# Fitting a helical minibinder to a CobW C-terminal domain

The surface this binder covered was mostly β-strand, with hydrophobic side chains beside a basic patch and loops at the edges. It belonged to a CobW C-terminal domain-containing protein from Paenibacillus selenitireducens. All structures and binding effects here came from computation, not measurement.

Target sequence: MSHRTVRLSSNPVLERNPVRSEPSVIPSHTRLRTLCLPCPSNGSITRVQVEHFIMQWSNQLIRAKGDIKFAAHQETQLMQFAGKRIYWEKTRADTDDSYIVLIGLDMDIDLIKQSWARLLPSP

Starting binder, 67 residues: MSSEEREFRMMLDTMRDIFFDEFGDEGPSDPAVRRAFQKPRNFPNRRRVFRKALRLLQSFINRRRRQ

Co-folded model of the target and the binder:
């Protein structure tokens, strides 16, 4: 349902807007969204890849947090994104599954998921 | 603990961090949300409380952007 609610001089009809063009239900307001992305423990994702991914979307993010087990590290690494900066620390949490949680405003959920999926190994 | 539970707990922790940044030590005003953030493990109605927390944060953000 959600689409840009800012009223422009004219709504572009051809921009694949949802068939139901809801009147600006929340005009000028940004929508808070949440997203959880799986990070398989058998993946080859690197810290640099995670950092680049987070910074790619940083303008849409308020906070992100994730426990990530990297092949290069023996211990699980805690990633936190706050204040437009990424922080890392070691954690003794032992987890079979890793996740990255994103909370932000007007996050492009589909595009973020696609960008993340390109970092994961093929099934 | 199931992977769905682990995912949800991390989401709650992240939401709590945002609330503390915005509300300080008082946290959210809603008693159920405040209790959930103080004892995040295995509290009842966690998904309903999470949605309420999300609505409260959305409302707070809307008010601040209007000012």
């Amino acid at each position: 349902m959600s689409h840009r609610t800012v009223r422009l001089s004219s709504n572009p009809v051809l921009e694949r807007n949802p068939v139901r063009s809801e009147p600006s239900v929340i005009p000028s307001h940004t929508r808070l969204r949440t997203l959880c992305l799986p990070c398989p423990s058998n993946g080859s994702i690197t810290r640099v890849q995670v950092e680049h991914f987070i910074m790619q979307w940083s303008n849409q993010l308020i906070r992100a947090k994730g426990d990530i087990k990297f092949a290069a590290h023996q211990e699980t690494q805690l990633m936190q994104f706050a204040g437009k900066r990424i922080y890392w620390e070691k954690t003794r949490a032992d987890t079979d599954d890793s996740y990255i949680v994103l909370i932000g405003l007007d996050m492009d959920i589909d595009l973020i998921k696609q960008s993340w999926a390109r970092l994961l190994p093929s099934p | 603990m199931s992977s769905e539970e682990r995912e949800f707990r991390m989401m709650l922790d992240t939401m709590r961090d945002i609330f503390f940044d915005e509300f300080g030590d008082e946290g959210p005003s809603d008693p159920a949300v405040r209790r959930a953030f103080q004892k995040p493990r295995n509290f009842p109605n966690r998904r309903r409380v999470f949605r309420k927390a999300l609505r409260l944060l959305q409302s707070f953000i809307n008010r601040r952007r209007r000012q």

The binder made contact through helices 1 and 3. Each design was built from the current lead, initially this sequence, and compared with it.

## Helix 1 across the strands

M11Y was a predicted loss for binding. The binder's Met11 had rested on target Thr34, Leu35, Val101 and Ile103. Tyrosine hydrogen-bonded to the backbone of target Cys36 but left Ile103, and the binder shifted, perhaps to accommodate the rigid ring.

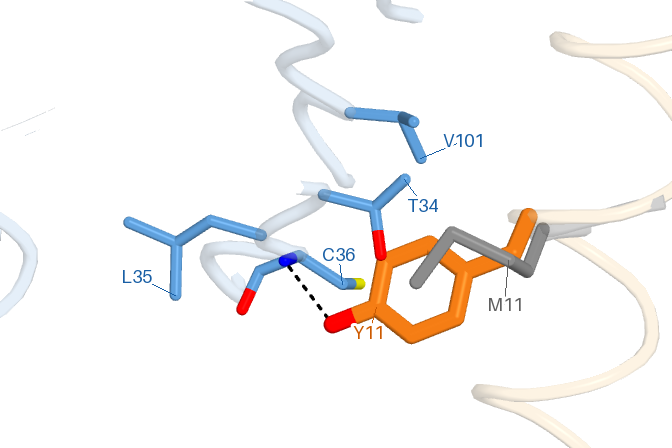
M11Y, with the old side chain gray, the new one orange, and target Thr34, Leu35, Cys36 and Val101 blue. The close-ups each come from a single predicted structure, whose polar contacts are dashed; the text follows the consensus of the predictions, so the two can differ.

R6Q, it seemed, left predicted affinity lower. The binder's Arg6 had hydrogen-bonded to target Thr95, whereas glutamine only grazed Asp97 in that loop. The binder moved, and its Met10 lost contact with target Lys65 and Gly66.

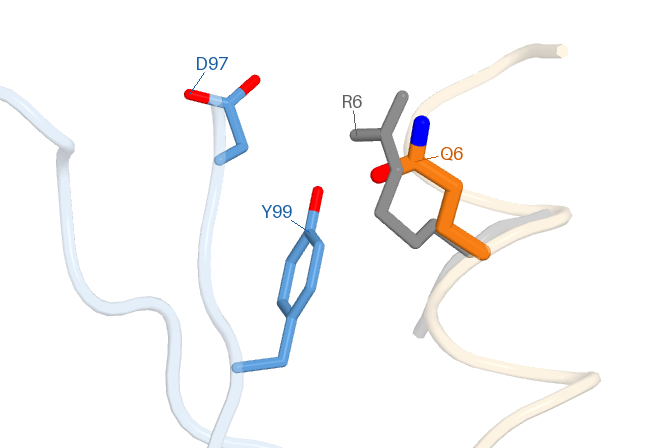
R6Q beside target Asp97 and Tyr99.

Bearing S3N/L57P, the binder was expected to bind far less strongly. Its Ser3 had hydrogen-bonded to target Tyr99, and its Leu57 had touched target Leu32. The variant could not be placed reliably. Proline probably disrupted helix 3, though neither mutation was tested alone.

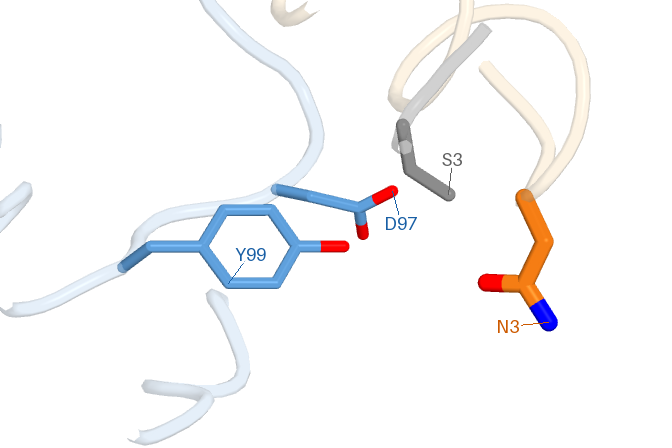
S3N overlaid on the earlier pose, with target Asp97 and Tyr99.

D17T was a computed loss for binding. The binder's Asp17 had formed salt bridges with target Arg63 and Lys65, while threonine merely brushed target Lys65 and Gln80. In the shifted pose, binder Glu22 paired with Arg63, but binder Met10 left target Lys65, Gly66 and Asp67. The acid at 17 probably helped hold helix 1 in register.

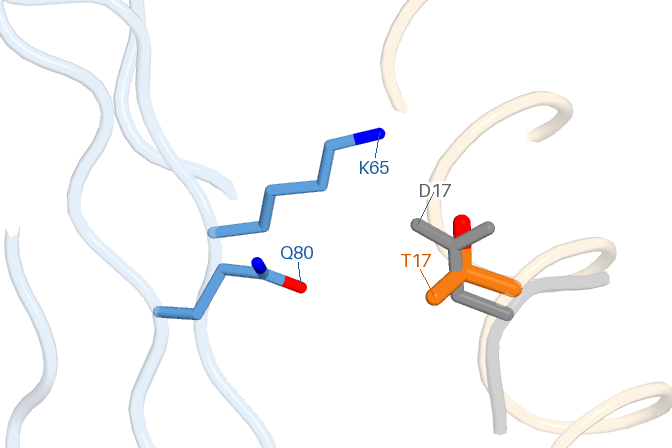
D17T near target Lys65 and Gln80.

M15D/D21S appeared to leave modelled affinity far lower, with no dependable pose. The binder's Met15 had covered target Ile103, and its Asp21 had paired with target Arg63. Putting a charge against a hydrophobic residue and removing a salt bridge could each have been costly.

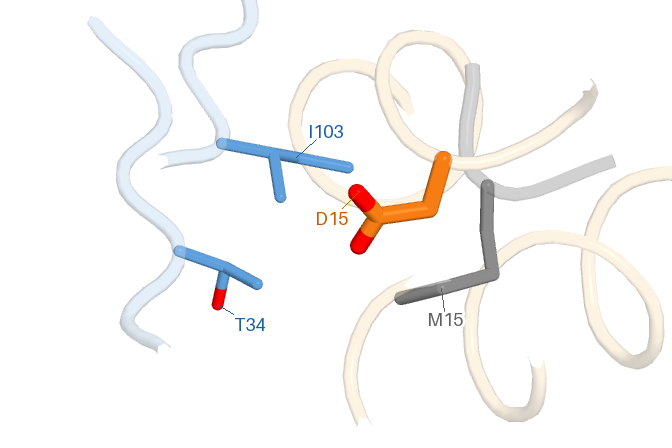
M15D overlaid on the earlier pose, with target Thr34 and Ile103.

## The strand face and its rim

With M11F/Q58A, the binder was predicted to bind much more weakly. Its Met11 had sat on the hydrophobic strands, and its Gln58 had hydrogen-bonded to the backbone of target Thr30 and Leu32, which an alanine side chain cannot do. No trustworthy pose emerged to show the new contacts.

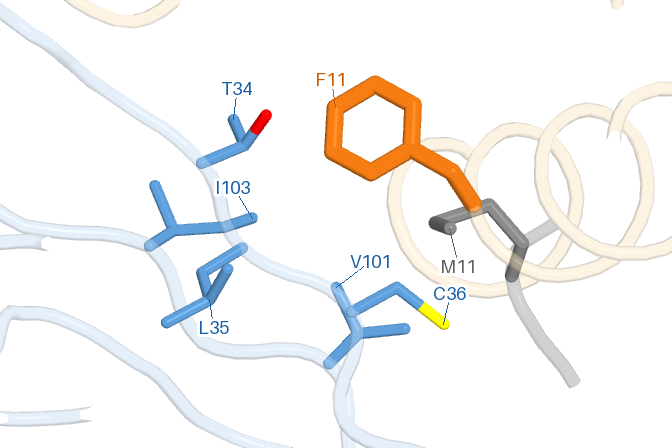
M11F among target Thr34, Leu35, Cys36, Val101 and Ile103.

E7V/F50Q was a predicted gain for binding and became the current lead. Binder Val7 lay against target Cys36 and Tyr99 as glutamate had, plausibly suiting that uncharged spot better. Binder position 50 only skimmed target Thr34 before and after. Elsewhere, the binder's Leu54 reached Thr34, while its Thr14 and Ile61 lost target Val101 and Leu105, respectively. Neither mutation could be credited alone.

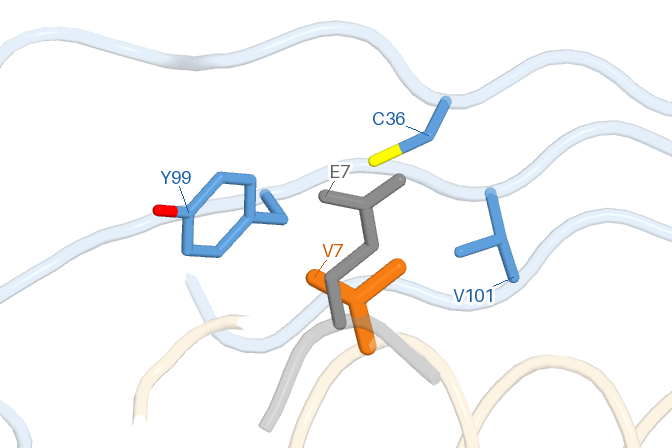
E7V with target Cys36, Tyr99 and Val101.

R6S/D17E seemed to leave computed affinity about where it was, and was not kept. Binder Ser6 leaned on target Tyr99 in place of arginine's hydrogen bond to Thr95. Binder Glu17 retained the salt bridge to target Lys65 but lost Arg63. Keeping an acid there may have been enough, though the mutations could also have offset each other.

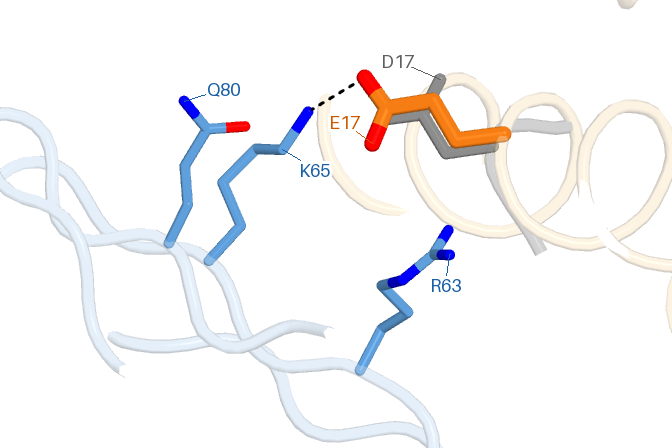
D17E facing target Arg63, Lys65 and Gln80.

Carrying L57V/I61V, the binder was expected to bind far less strongly. Both original side chains had contacted target Leu32. Binder Val57 still did, but Val61 only grazed target Ile62 and Leu105. Valine is shorter and a poorer helix former, so looser packing or a less stable helix 3 could have been responsible.

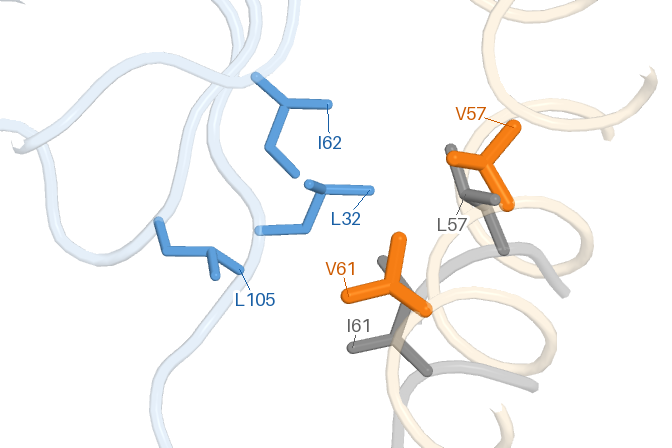
L57V/I61V near target Leu32, Ile62 and Leu105.

M10F/Q58L was a large predicted loss, and no pose could be assigned with confidence. The binder's Met10 had lain over target Lys65, Gly66, Tyr99 and Val101, where a stiff ring might fit poorly. Leucine at binder position 58 also lacked the amide that had bonded to the target backbone.

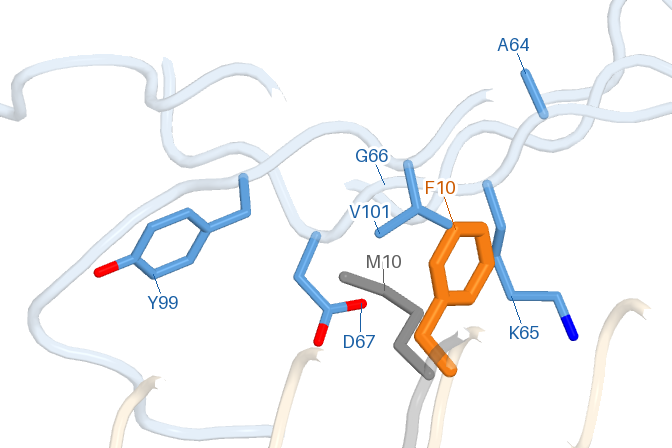
M10F overlaid on the earlier pose, with target Lys65, Gly66, Tyr99 and Val101.

D13S appeared to leave predicted affinity higher, and it joined E7V/F50Q in the current lead. The binder's Asp13 had hardly reached target Lys65, whereas serine hydrogen-bonded to it. A well-placed hydroxyl was apparently worth more than a complementary charge that formed no salt bridge.

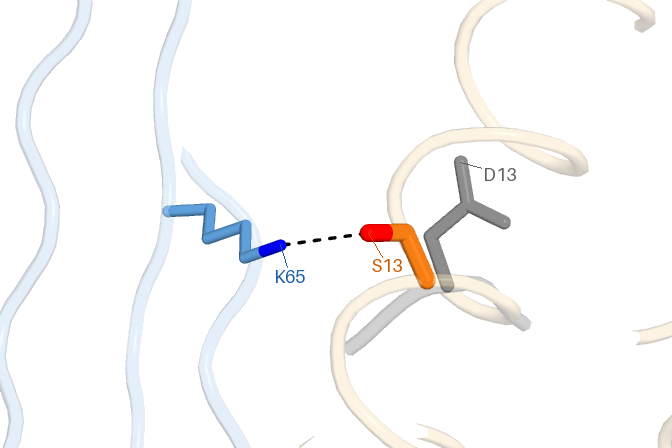
D13S beside target Lys65.

## Helix 3 and the hydrophobic middle of helix 1

With Q58A alone, the binder was computed to bind less strongly. Alanine still touched target Leu32, but the hydrogen bonds to the backbone of Thr30 and Leu32 were gone. This suggested that glutamine's value lay in satisfying those exposed backbone groups.

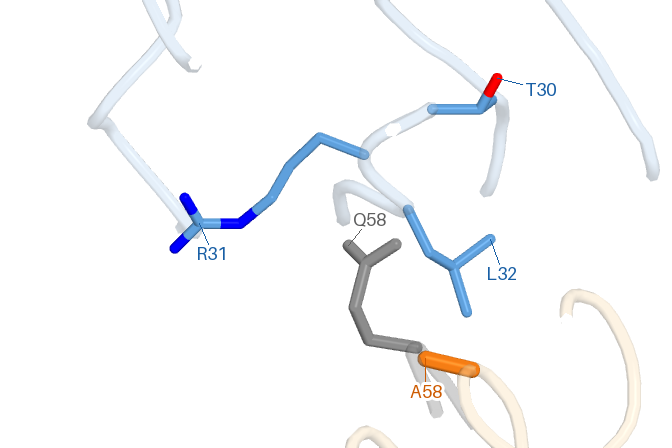
Q58A with target Thr30, Arg31 and Leu32.

M11F alone was a modelled loss for binding. The ring kept methionine's contacts with target Thr34, Val101 and Ile103 and added Leu35 and Cys36, but binder Met10 lost target Asp67. As with tyrosine, the bulk may have disturbed the seating of helix 1 in this background.

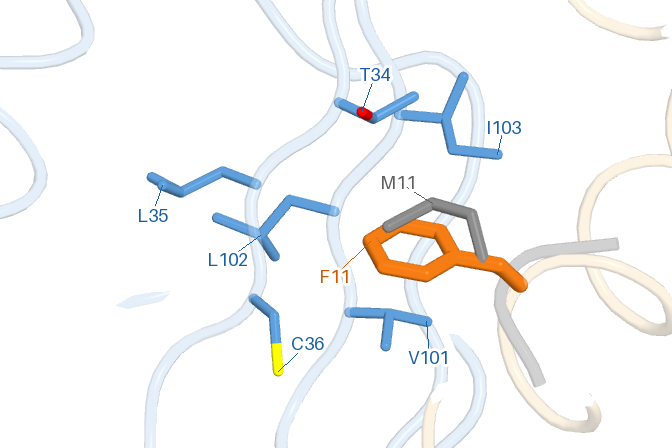
M11F against target Thr34, Leu35, Cys36, Val101 and Ile103.

F37Y/Q58A, it seemed, left expected affinity lower. Binder position 37, in helix 2, made no lasting target contact with either ring. Binder Ala58 again touched target Leu32 without the backbone hydrogen bonds, which was probably enough to account for the result.

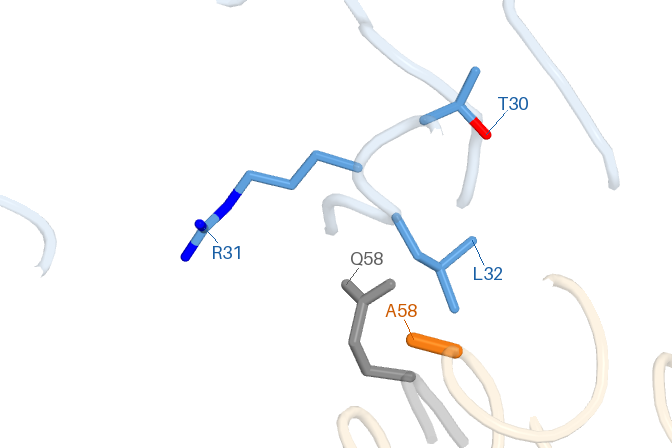
Q58A alongside target Thr30, Arg31 and Leu32.

Bearing R6T/M11F, the binder was predicted to hold the target less tightly. In the current lead, its Arg6 had touched target Thr95 and Tyr99 and hydrogen-bonded to the Asp97 backbone, whereas threonine scarcely reached Tyr99. Binder Phe11 kept target Thr34 and Ile103 but lost Val101. Since M11F had already fared worse alone, the share due to R6T was unclear.

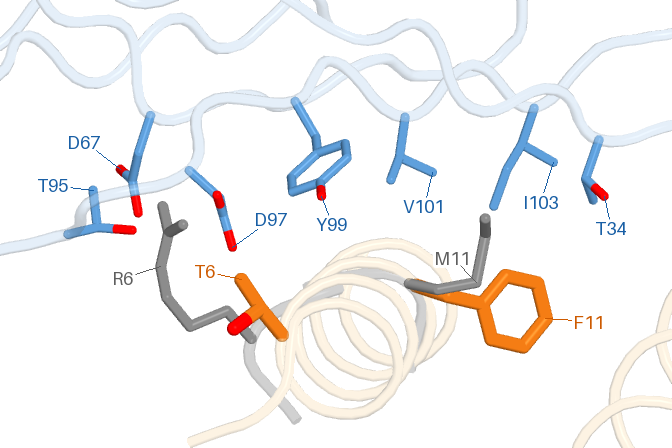
R6T/M11F with target Thr34, Thr95, Asp97, Tyr99 and Ile103.

I61K/R65F was a computed loss for binding. Binder Lys61 traded isoleucine's contact with target Leu32 for hydrogen bonds to Thr30 and contact with Leu105. Binder Phe65 lost arginine's hold on target Thr30. Although the binder's Glu22 gained target Ile62, its Leu57 left Leu32 and its Asp17 lost the salt bridge to target Arg63. The new polar contacts apparently did not repay those losses.

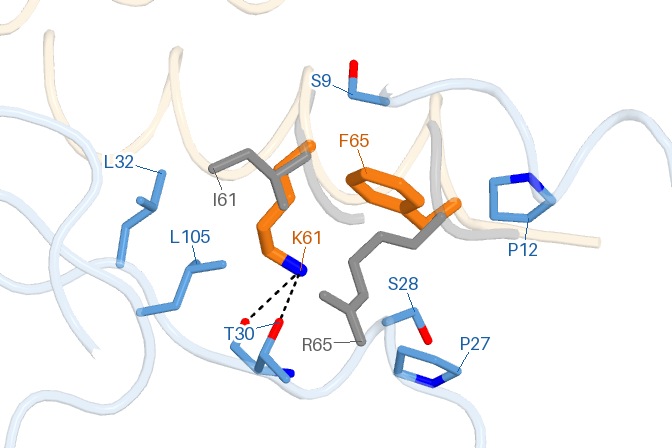
I61K/R65F near target Thr30, Leu32 and Leu105.

M11F/F23M appeared to leave predicted affinity higher, and it became the current lead. Binder Phe11 touched target Thr34 and Ile103 but not Val101, and binder position 23 stayed without any persistent target contact. The binder's Leu54 and Ile61 lost target Thr34 and Leu32, respectively, so the contacts did not explain the gain. Because M11F alone had been a loss from the same lead, F23M made the difference, perhaps by repacking the binder itself. It was never tested without Phe11.

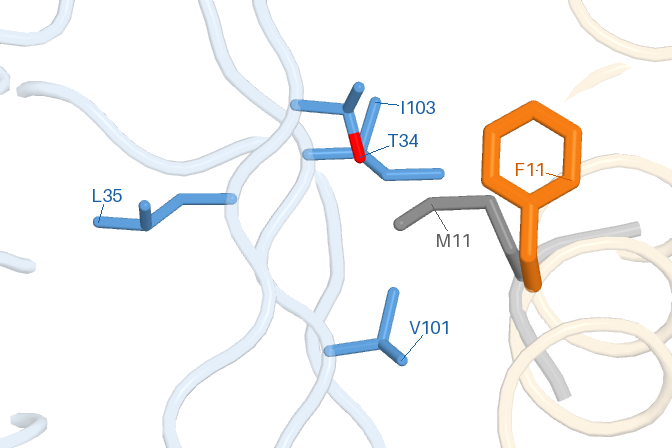
M11F with target Thr34, Leu35, Val101 and Ile103.

## The interface as a whole

The best design carried E7V/M11F/D13S/F23M/F50Q. It was predicted to bind far better than the start, with a confidently modelled interface.

Final sequence: MSSEERVFRMFLSTMRDIFFDEMGDEGPSDPAVRRAFQKPRNFPNRRRVQRKALRLLQSFINRRRRQ

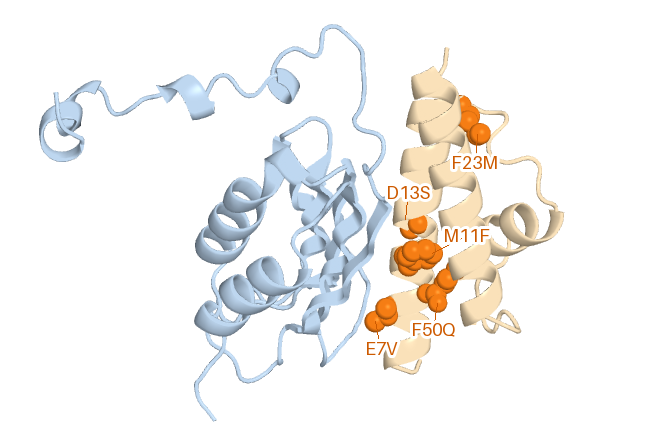
The final complex, with the target pale blue, the binder pale orange and the mutated side chains as orange spheres.

The predictions favored a largely nonpolar stripe along binder helix 1: Val7 on target Cys36 and Tyr99, Met10 over target Gly66 and Val101, and Phe11, Thr14, Met15 and Ile18 around target Ile103. An aromatic ring at 11 was favored only as phenylalanine together with binder Met23, and Val7 was tested only alongside binder Gln50.

Beside that stripe, they favored polar partners for target Arg63 and Lys65, with serine at binder position 13 and an acid at 17 and, less certainly, 21. The binder's Ser3 and Arg6 supplied hydrogen bonds to target Tyr99, Thr95 and Asp97, though serine at 6 was tolerated alongside D17E. On helix 3, they favored keeping Leu54 and Leu57 on target Leu32, isoleucine at 61, and Gln58 bonded to the target backbone.

The changes to avoid, by these predictions, were removing the acid at binder position 17 or the amide at 58. Paired mutations also argued against proline in helix 3, shortening positions 57 and 61 together, and placing a charge at 15 or 61.